# Mutating a nanobody against a PilZ domain-containing protein

The target is a PilZ domain-containing protein from Planctomycetota.

Target sequence: MTTHDETVHGTGFISSTLSISGGSPLDGSATLFQLDGERFGEMHSLVELAISDQALEGRTAAPLSAGAAVSLGFEAPGTPARHGEVVKCDPCGEGWRIGIRLADAA

Starting nanobody, numbered sequentially along the chain: QVQLQESGGGLVQAGGSLRLSCKASGIILSRNIVTWYRQAPGKERELVALIHVEGLSATVDSVKGRFTISRDNVQNTVYLEMNNLKPEDTAVYYCNALLLSTRREYWGQGTQVTVSS

Here is the predicted structure of the unmutated complex.
């Protein structure tokens, strides 16, 4: 059951190996663009950002599917676009706390 | 001033191939999500293929295996290689550039692709 990640198309999966605790706050918002699945092309704003080399955490108004491939653009100057995968989506007040595993920076 | 210029469209027989180009000036395509859309007469515009800022690419199922999107960063150009063309691929093809940080969009004028049976 936990011996492999499910990669069924359109179905999210959860990676429990990623932690963002200890990331640095990043000013401004990010725009998240969904790269696959039934919600392909949806854009979402993320706020209250924390970022490290491997992960981004933020807060959004709508839930995201775990396993979704995403692209990210940042308002903060000097912060290049990244892409990654949603690995956490937990209710947080009237919104959702989103964790994203980031692909290696170029 | 930003310009996206599509080229490479034309008339082709079913089973043929075309390569579309989207050349940009005034923006850097490798900093944008670049998407090819198409619109057939009487139909809504539909996404065909995209290439992500970091080079990841995707195509819709209906053209998978037949269309390939690629980018040349030196020439600031994105390509759509279209193989094994079918009459249902007939449409005006548009290039779109989207800068996610600002949600700024730019569109090309479109190039006509006509596939005759």
């Amino acid at each position: 059951m936990t011996t492999h990640d499910e990669t069924v198309h359109g179905t999210g999966f959860i990676s429990s190996t990623l932690s963002i605790s200890g990331g640095s706050p990043l000013d401004g918002s990010a725009t998240l663009f969904q790269l696959d699945g039934e919600r392909f092309g949806e854009m979402h704003s993320l706020v209250e950002l924390a970022i490290s080399d491997q992960a981004l955490e933020g807060r959004t108004a709508a839930p995201l599917s775990a396993g979704a491939a995403v692209s990210l653009g940042f308002e903060a100057p000097g912060t290049p676009a990244r892409h990654g995968e949603v690995v956490k989506c937990d209710p947080c007040g009237e919104g959702w706390r989103i964790g994203i595993r980031l692909a290696d920076a170029a | 001033q930003v310009q996206l210029q599509e080229s490479g469209g034309g008339l082709v027989q079913a089973g043929g191939s075309l390569r579309l180009s989207c050349k940009a000036s005034g923006i850097i395509l490798s900093r944008n999500i670049v998407t090819w859309y198409r619109q057939a007469p009487g139909k809504e515009r539909e996404l065909v293929a995209l290439i992500h800022v970091e080079g990841l690419s995707a195509t819709v199922d209906s053209v998978k295996g037949r269309f390939t999107i690629s980018r040349d960063n030196v020439q600031n150009t994105v390509y759509l290689e279209m193989n094994n063309l079918k009459p249902e691929d007939t449409a005006v093809y548009y290039c779109n550039a989207l800068l996610l940080s600002t949600r700024r969009e730019y569109w090309g004028q479109g190039t006509q692709v006509t596939v005759s049976s």

Every structure and binding outcome here is a computational prediction, not a measurement.

## Step 1: Ile33 to Ser, Val53 to Thr, Leu56 to Tyr, Leu100 to Gln

Problem: The binder's Ile33, Val53 and Leu56 rest on target Phe33, Ala81 and His83, respectively. Its Leu100 contacts target Thr31, Phe33, Ser71 and Leu72. Does this variant gain or lose affinity against the running best, the starting design?

Solution: It is predicted to lose affinity, and no reliable pose emerges. Making four hydrophobic contacts more polar probably weakens the packing.

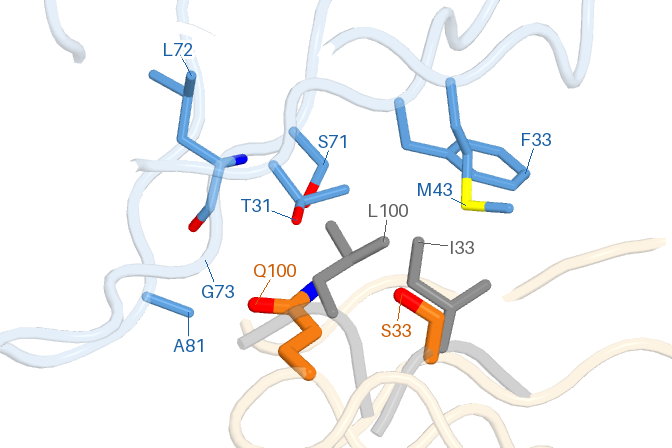
Leu100 to Gln and Ile33 to Ser on the earlier pose, with old side chains gray, new ones orange and target residues, including Thr31 and Phe33, blue. Dashes in these pictures mark polar contacts in a single prediction; the discussion ignores those that don't recur across predictions.

## Step 2: Glu54 to Tyr, Leu100 to Gln, Ser101 to Pro, Arg103 to Lys

Problem: Binder Glu54 hydrogen-bonds to target His83, and Arg103 to target Ser45. Leu100 lies against target Phe33, while Ser101 grazes target Gly73 to Glu75. True or false: this variant binds less well than the running best.

Solution: True, by prediction, and its placement is uncertain. Proline may distort CDR3, though any of the four mutations could be responsible.

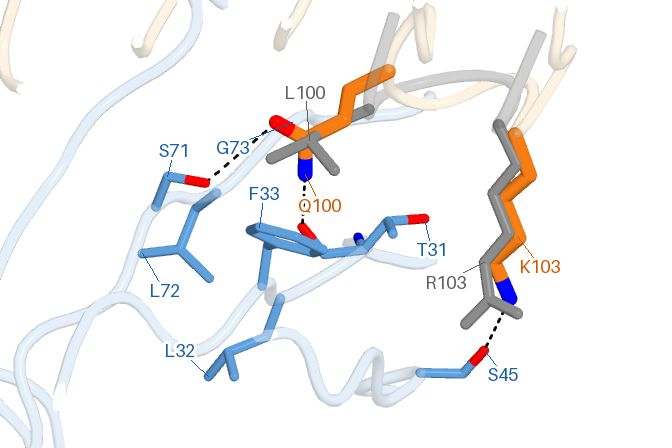
Leu100 to Gln and Arg103 to Lys near target Thr31, Phe33 and Ser45.

## Step 3: Leu50 to Lys, His52 to Asn, Leu100 to Ile, Arg103 to Val

Problem: Binder Leu50 packs against target Phe33 and Phe40, and His52 hydrogen-bonds to target Ser71. Leu100 and Arg103 both touch target Thr31. Imagine all four replaced: how does affinity compare?

Solution: Predicted affinity is lower, with no settled pose. A charged lysine beside two aromatic rings is one plausible cost.

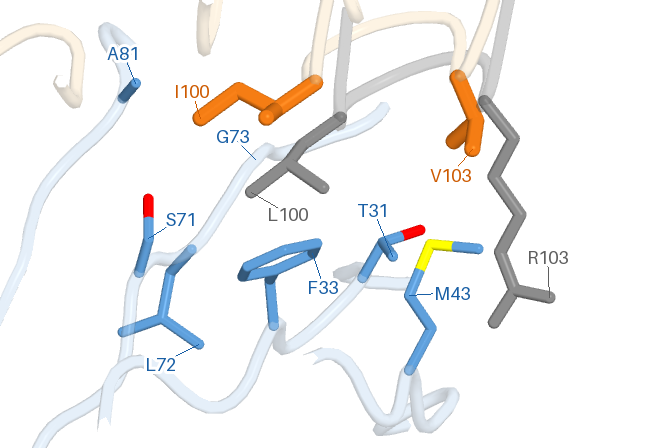
Leu100 to Ile and Arg103 to Val on the earlier pose, near target Thr31 and Phe33.

## Step 4: Val53 to Glu, Glu54 to Lys, Leu98 to Arg, Arg103 to Tyr

Problem: These binder positions touch target Ala81, His83, Phe33 and Thr31, respectively. Is the variant a poorer binder than the running best?

Solution: Yes, it is modelled as poorer and cannot be placed reliably. Charges at two formerly hydrophobic contacts may be costly to bury.

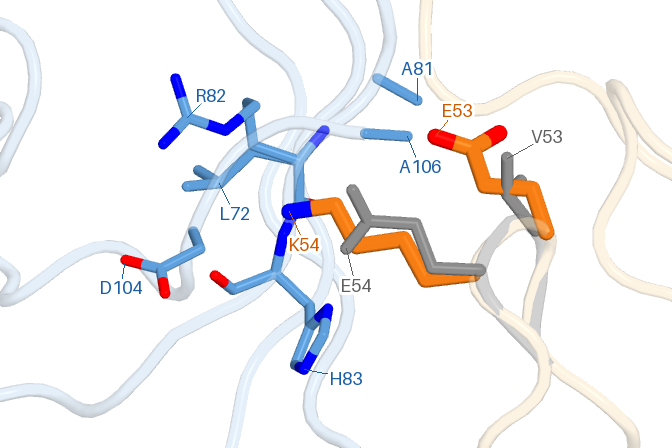
Glu54 to Lys and Val53 to Glu on the earlier pose, near target Ala81 and His83.

## Step 5: Leu98 to Ser, Leu100 to Tyr, Ser101 to Thr, Arg103 to Thr

Problem: In the binder's CDR3, both leucines meet target Phe33, Ser101 skims target Gly73, and Arg103 bonds to target Ser45. Might this variant bind more poorly?

Solution: Yes, poorer binding is expected, and the pose is unresolved. Serine and threonine may be too short to replace the Leu98 and Arg103 contacts.

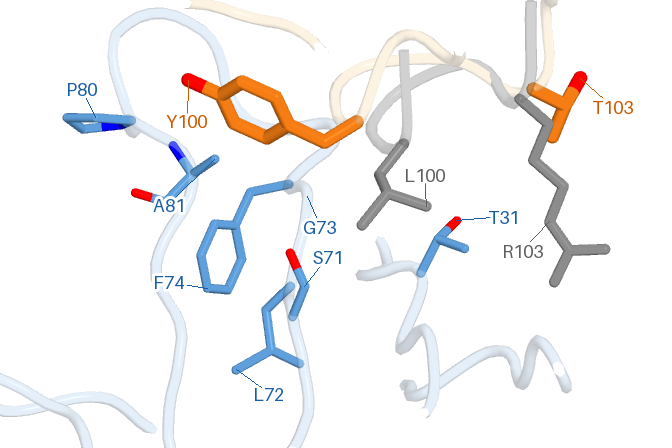
Leu100 to Tyr and Arg103 to Thr on the earlier pose, near target Thr31 and Phe74.

## Step 6: Val53 to Ile, Glu54 to Arg, Leu98 to Tyr, Leu100 to Tyr

Problem: Binder Val53 and Glu54 touch target Ala81 and His83, and both leucines touch target Phe33. Are these mutations worth making?

Solution: Probably not: binding is predicted to fall, with no trustworthy pose. All four side chains grow, so crowding is possible.

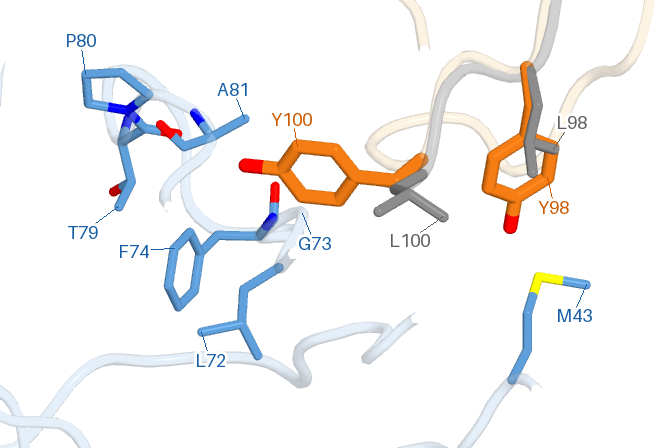
Leu100 to Tyr and Leu98 to Tyr on the earlier pose, near target Met43 and Phe74.

## Step 7: Ile33 to Val, Leu56 to Phe, Leu98 to Gln, Arg103 to Asn

Problem: Binder Ile33 and Leu98 share target Phe33, Leu56 leans on target His83, and Arg103 reaches target Ser45. Is affinity gained or lost?

Solution: It is lost in the prediction, which yields no dependable pose. A smaller and a more polar neighbor may leave target Phe33 poorly covered.

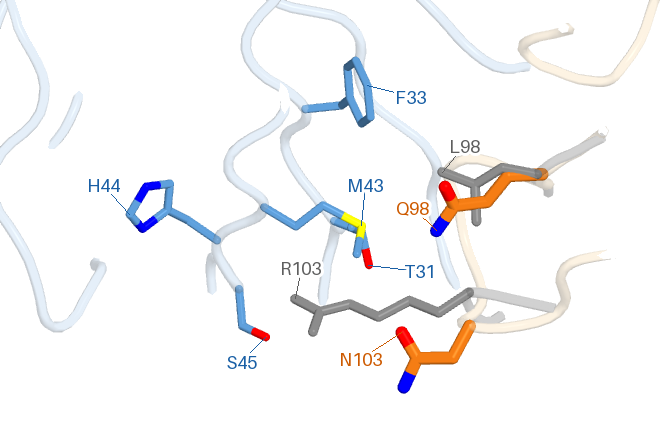
Arg103 to Asn and Leu98 to Gln on the earlier pose, near target Phe33 and Ser45.

## Step 8: Glu105 to Gln

Problem: Binder Glu105, in CDR3, has no consistent target contact. True or false: with Gln here, the nanobody binds less well than the running best.

Solution: False; predicted binding is about the same, and the mutation is not kept. Gln105 only brushes target Met43, apparently too lightly to matter.

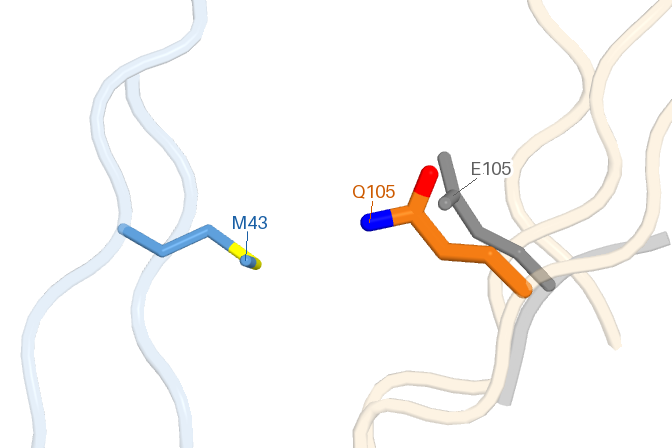
Glu105 to Gln beside target Met43.

## Step 9: Ile33 to Asn, Leu50 to Pro, Leu98 to Ile, Ser101 to Ala

Problem: Binder Ile33, Leu50 and Leu98 all contact target Phe33, while Ser101 sits at the interface's edge. Imagine this variant beside the running best: how does its affinity compare?

Solution: Computed affinity is lower, without a credible pose. The hydrophobic cluster is probably disturbed, and proline may also disrupt a binder strand.

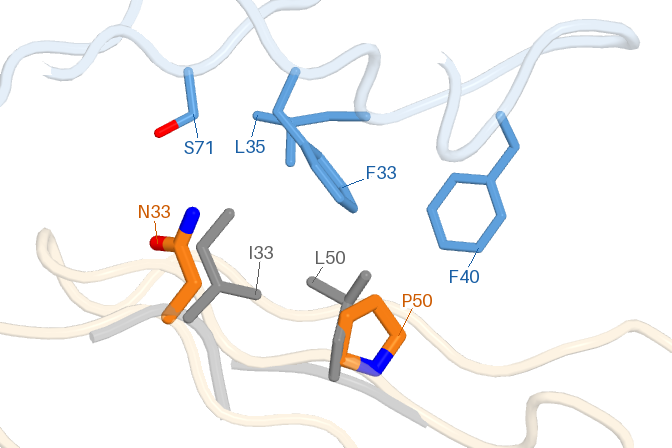
Leu50 to Pro and Ile33 to Asn on the earlier pose, near target Phe33 and Phe40.

## Step 10: Arg103 to Phe

Problem: Binder Arg103 lies against target Thr31 and hydrogen-bonds to target Ser45. Is the Phe variant a poorer binder?

Solution: Yes, it is predicted to be poorer, with no clear pose. Phenylalanine's side chain cannot hydrogen-bond to these hydroxyls, which this binding position may require. The starting design remains the running best.

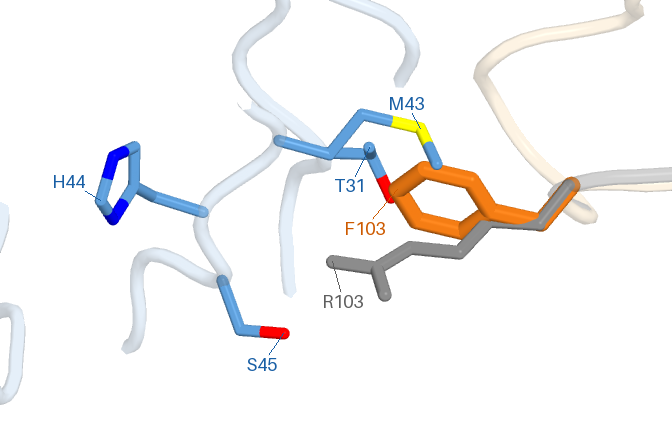
Arg103 to Phe on the earlier pose, near target Thr31 and Ser45.

## Step 11: Glu54 to Asp, Ser57 to Thr, Arg104 to Glu, Glu105 to Gln

Problem: Of these binder residues, only Glu54 holds a steady contact, with target His83. Might the variant bind more poorly?

Solution: No, it is expected to bind better and becomes the running best, carrying all four mutations forward. Asp54 keeps the hydrogen bond to target His83 and packs against target Ala106. Binder Val60 gains target Phe40, Gln105 grazes target Met43, and Thr57 and Glu104 make no lasting contact. Gln105 alone changed little in step 8, but no single mutation can be credited.

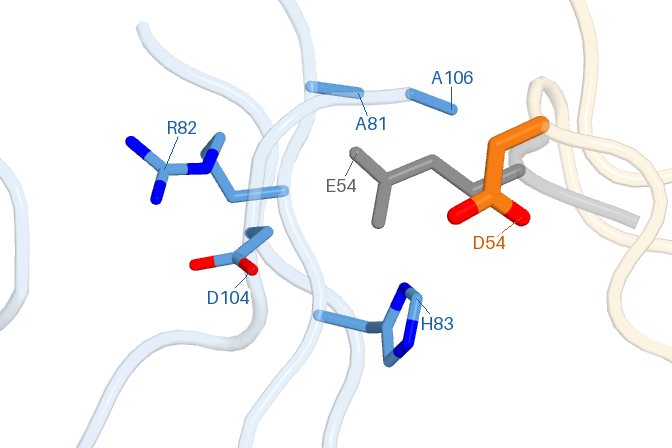
Glu54 to Asp near target His83 and Ala106.

## Step 12: Ile33 to Pro

Problem: Binder Ile33, in CDR1, packs against target Phe33. Is proline worth trying?

Solution: Probably not; predicted binding falls and the pose becomes uncertain, so Ile33 stays. Proline likely covers the ring less well and constrains the backbone.

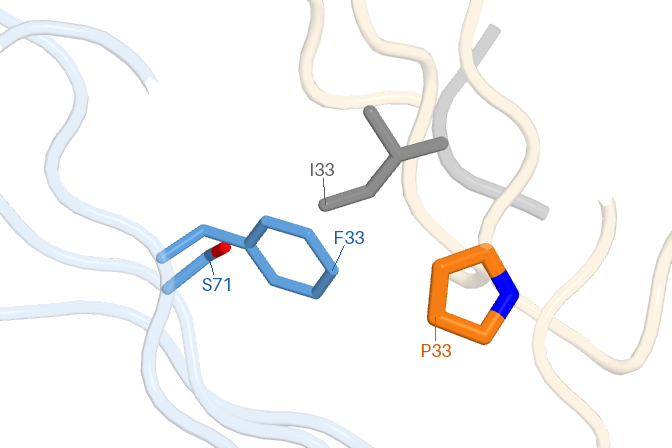
Ile33 to Pro near target Phe33 and Ser71.

## Step 13: Val34 to Thr

Problem: Binder Val34, in CDR1, makes no regular target contact. Does threonine gain or lose affinity?

Solution: Neither, according to the prediction, and Val34 stays. Threonine has a similar shape and also stays off the target, which may explain the tolerance.

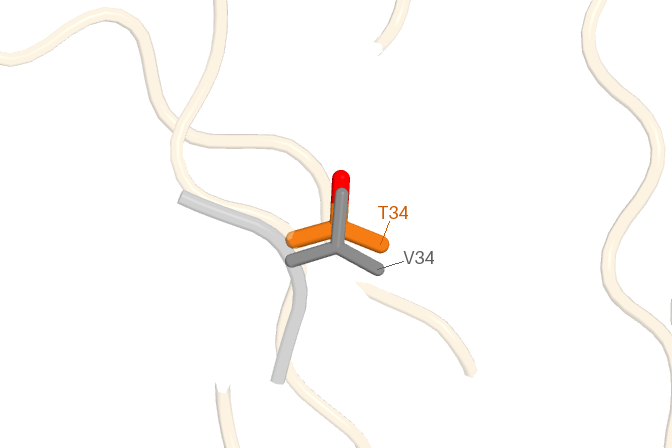
Val34 to Thr, with no target residue close enough to draw.

## Step 14: Arg103 to Trp

Problem: Binder Arg103 now both packs against and hydrogen-bonds to target Thr31. True or false: the Trp variant binds less well than the running best.

Solution: False; it is modelled to bind about as well, and is not adopted. The pose is different, however, with Trp103 against target Ala69, His83, Gly84, Glu85 and Ala103. This new patch may offset the lost contact, so the result does not show that an aromatic suits arginine's original site.

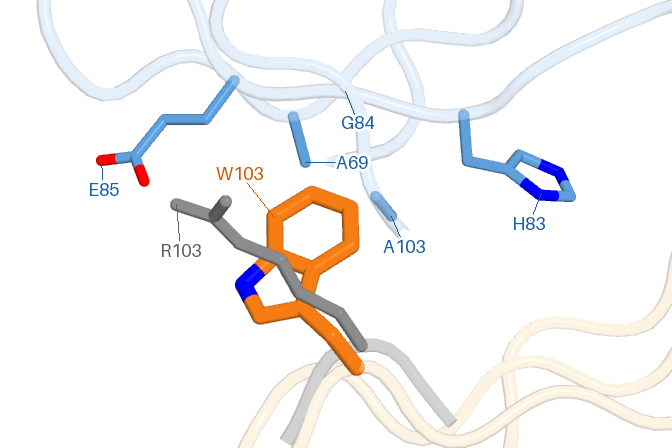
Arg103 to Trp near target Ala69, His83 and Glu85, with the old binder laid onto the new pose.

## Step 15: Asn32 to Tyr

Problem: Binder Asn32, in CDR1, has no stable target contact. Imagine changing only this residue: how does affinity compare with the running best?

Solution: Predicted affinity is much higher, and this becomes the running best. Tyr32 makes no steady contact either, but the pose shifts. In the binder's framework, Tyr37 gains a hydrogen bond to the backbone of target Gly41, Leu47 packs against that glycine, and Glu46 meets target Phe40. Binder Leu50 leaves target Leu35 and Phe40, and Asp54 loses its bond to target His83. The effect seems indirect, perhaps through loop shape; the contacts do not reveal its cause.

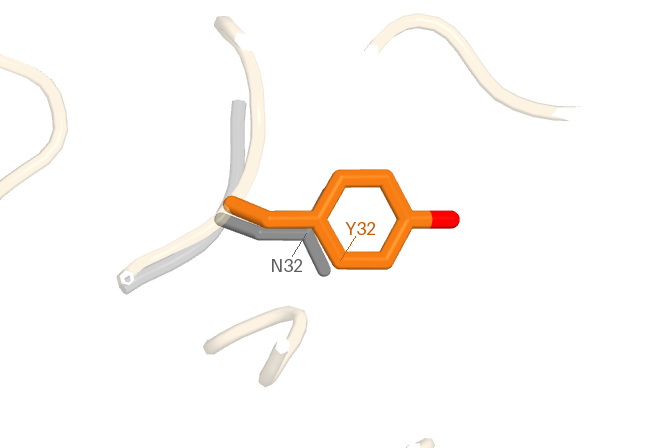
Asn32 to Tyr, with the old binder laid onto the new pose and no target residue close enough to draw.

## Step 16: His52 to Ser

Problem: Binder His52, in CDR2, packs against target Phe33, Leu72 and Ala81 and hydrogen-bonds to target Ser71. Is the Ser variant a poorer binder?

Solution: Yes, far poorer in the prediction, with no reliable pose, so His52 stays. Serine can hydrogen-bond but probably lacks the ring's reach and bulk.

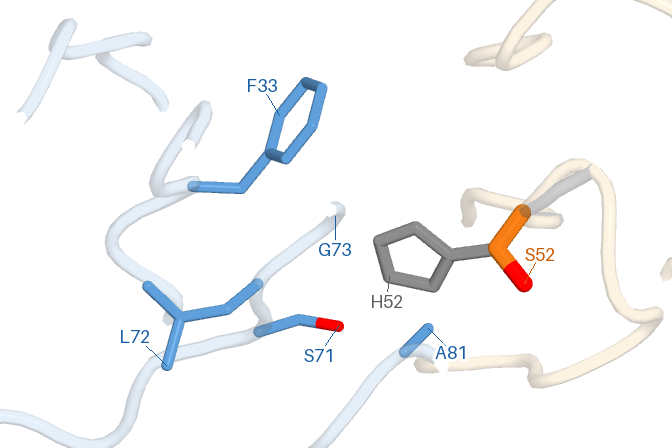
His52 to Ser on the earlier pose, near target Phe33, Ser71 and Leu72.

## Step 17: His52 to Ala

Problem: Binder His52 still sits among target Phe33, Ser71, Leu72 and Ala81. Might alanine here bind more poorly?

Solution: Yes, much poorer binding is expected, and the mutation is dropped. Ala52 scarcely reaches target Ser71, and the pose shifts. The binder's Tyr37, Glu46 and Leu47 lose their contacts with target Phe40 and Gly41, although Asp54 regains target His83 and Ala58 meets target Phe40. Both small replacements suggest that the histidine ring anchors the pose.

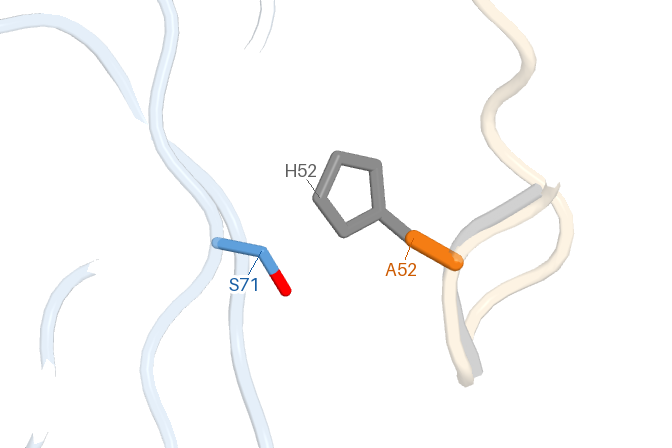
His52 to Ala beside target Ser71, with the old binder laid onto the new pose.

## The overall best design

The best design comes from step 15 and carries Asn32 to Tyr, Glu54 to Asp, Ser57 to Thr, Arg104 to Glu and Glu105 to Gln. It is predicted to bind far better than the start, with a confidently modelled interface.

Final sequence: QVQLQESGGGLVQAGGSLRLSCKASGIILSRYIVTWYRQAPGKERELVALIHVDGLTATVDSVKGRFTISRDNVQNTVYLEMNNLKPEDTAVYYCNALLLSTREQYWGQGTQVTVSS

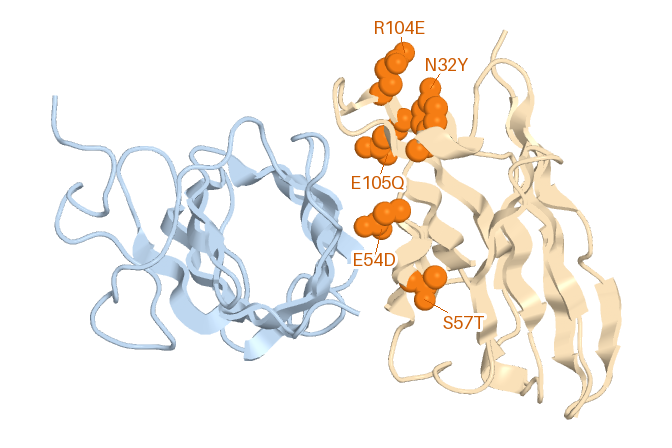
The final complex, with the target pale blue, the binder pale orange and the mutated side chains as orange spheres.

## What this target wants from a binder

The predictions favor hydrophobic cover for the target's exposed strands. Binder Ile33 and Leu50 pack against target Phe33, Leu98 against target Thr31, and Leu100 against target Gly73 and Phe74. Of these four, only Ile33 was mutated alone. Beside them, the predictions strongly favor histidine at binder position 52, which both packs and hydrogen-bonds to target Ser71.

Around this center, the model favors polar partners. Binder Arg103 bonds to target Ser29 and Thr31, Asp54 to the backbone of target Ala81, and the backbone of Thr57 to target His83, with Leu56 packing alongside. The framework contributes too: Tyr37 bonds to target Gly41, Leu47 covers target Leu35, and Glu46 and Val60 meet target Phe40. Tyrosine is favored at binder position 32 despite making no steady contact.

The predictions argue against small residues at binder position 52, proline at 33, phenylalanine at 103, and replacing several interface residues at once.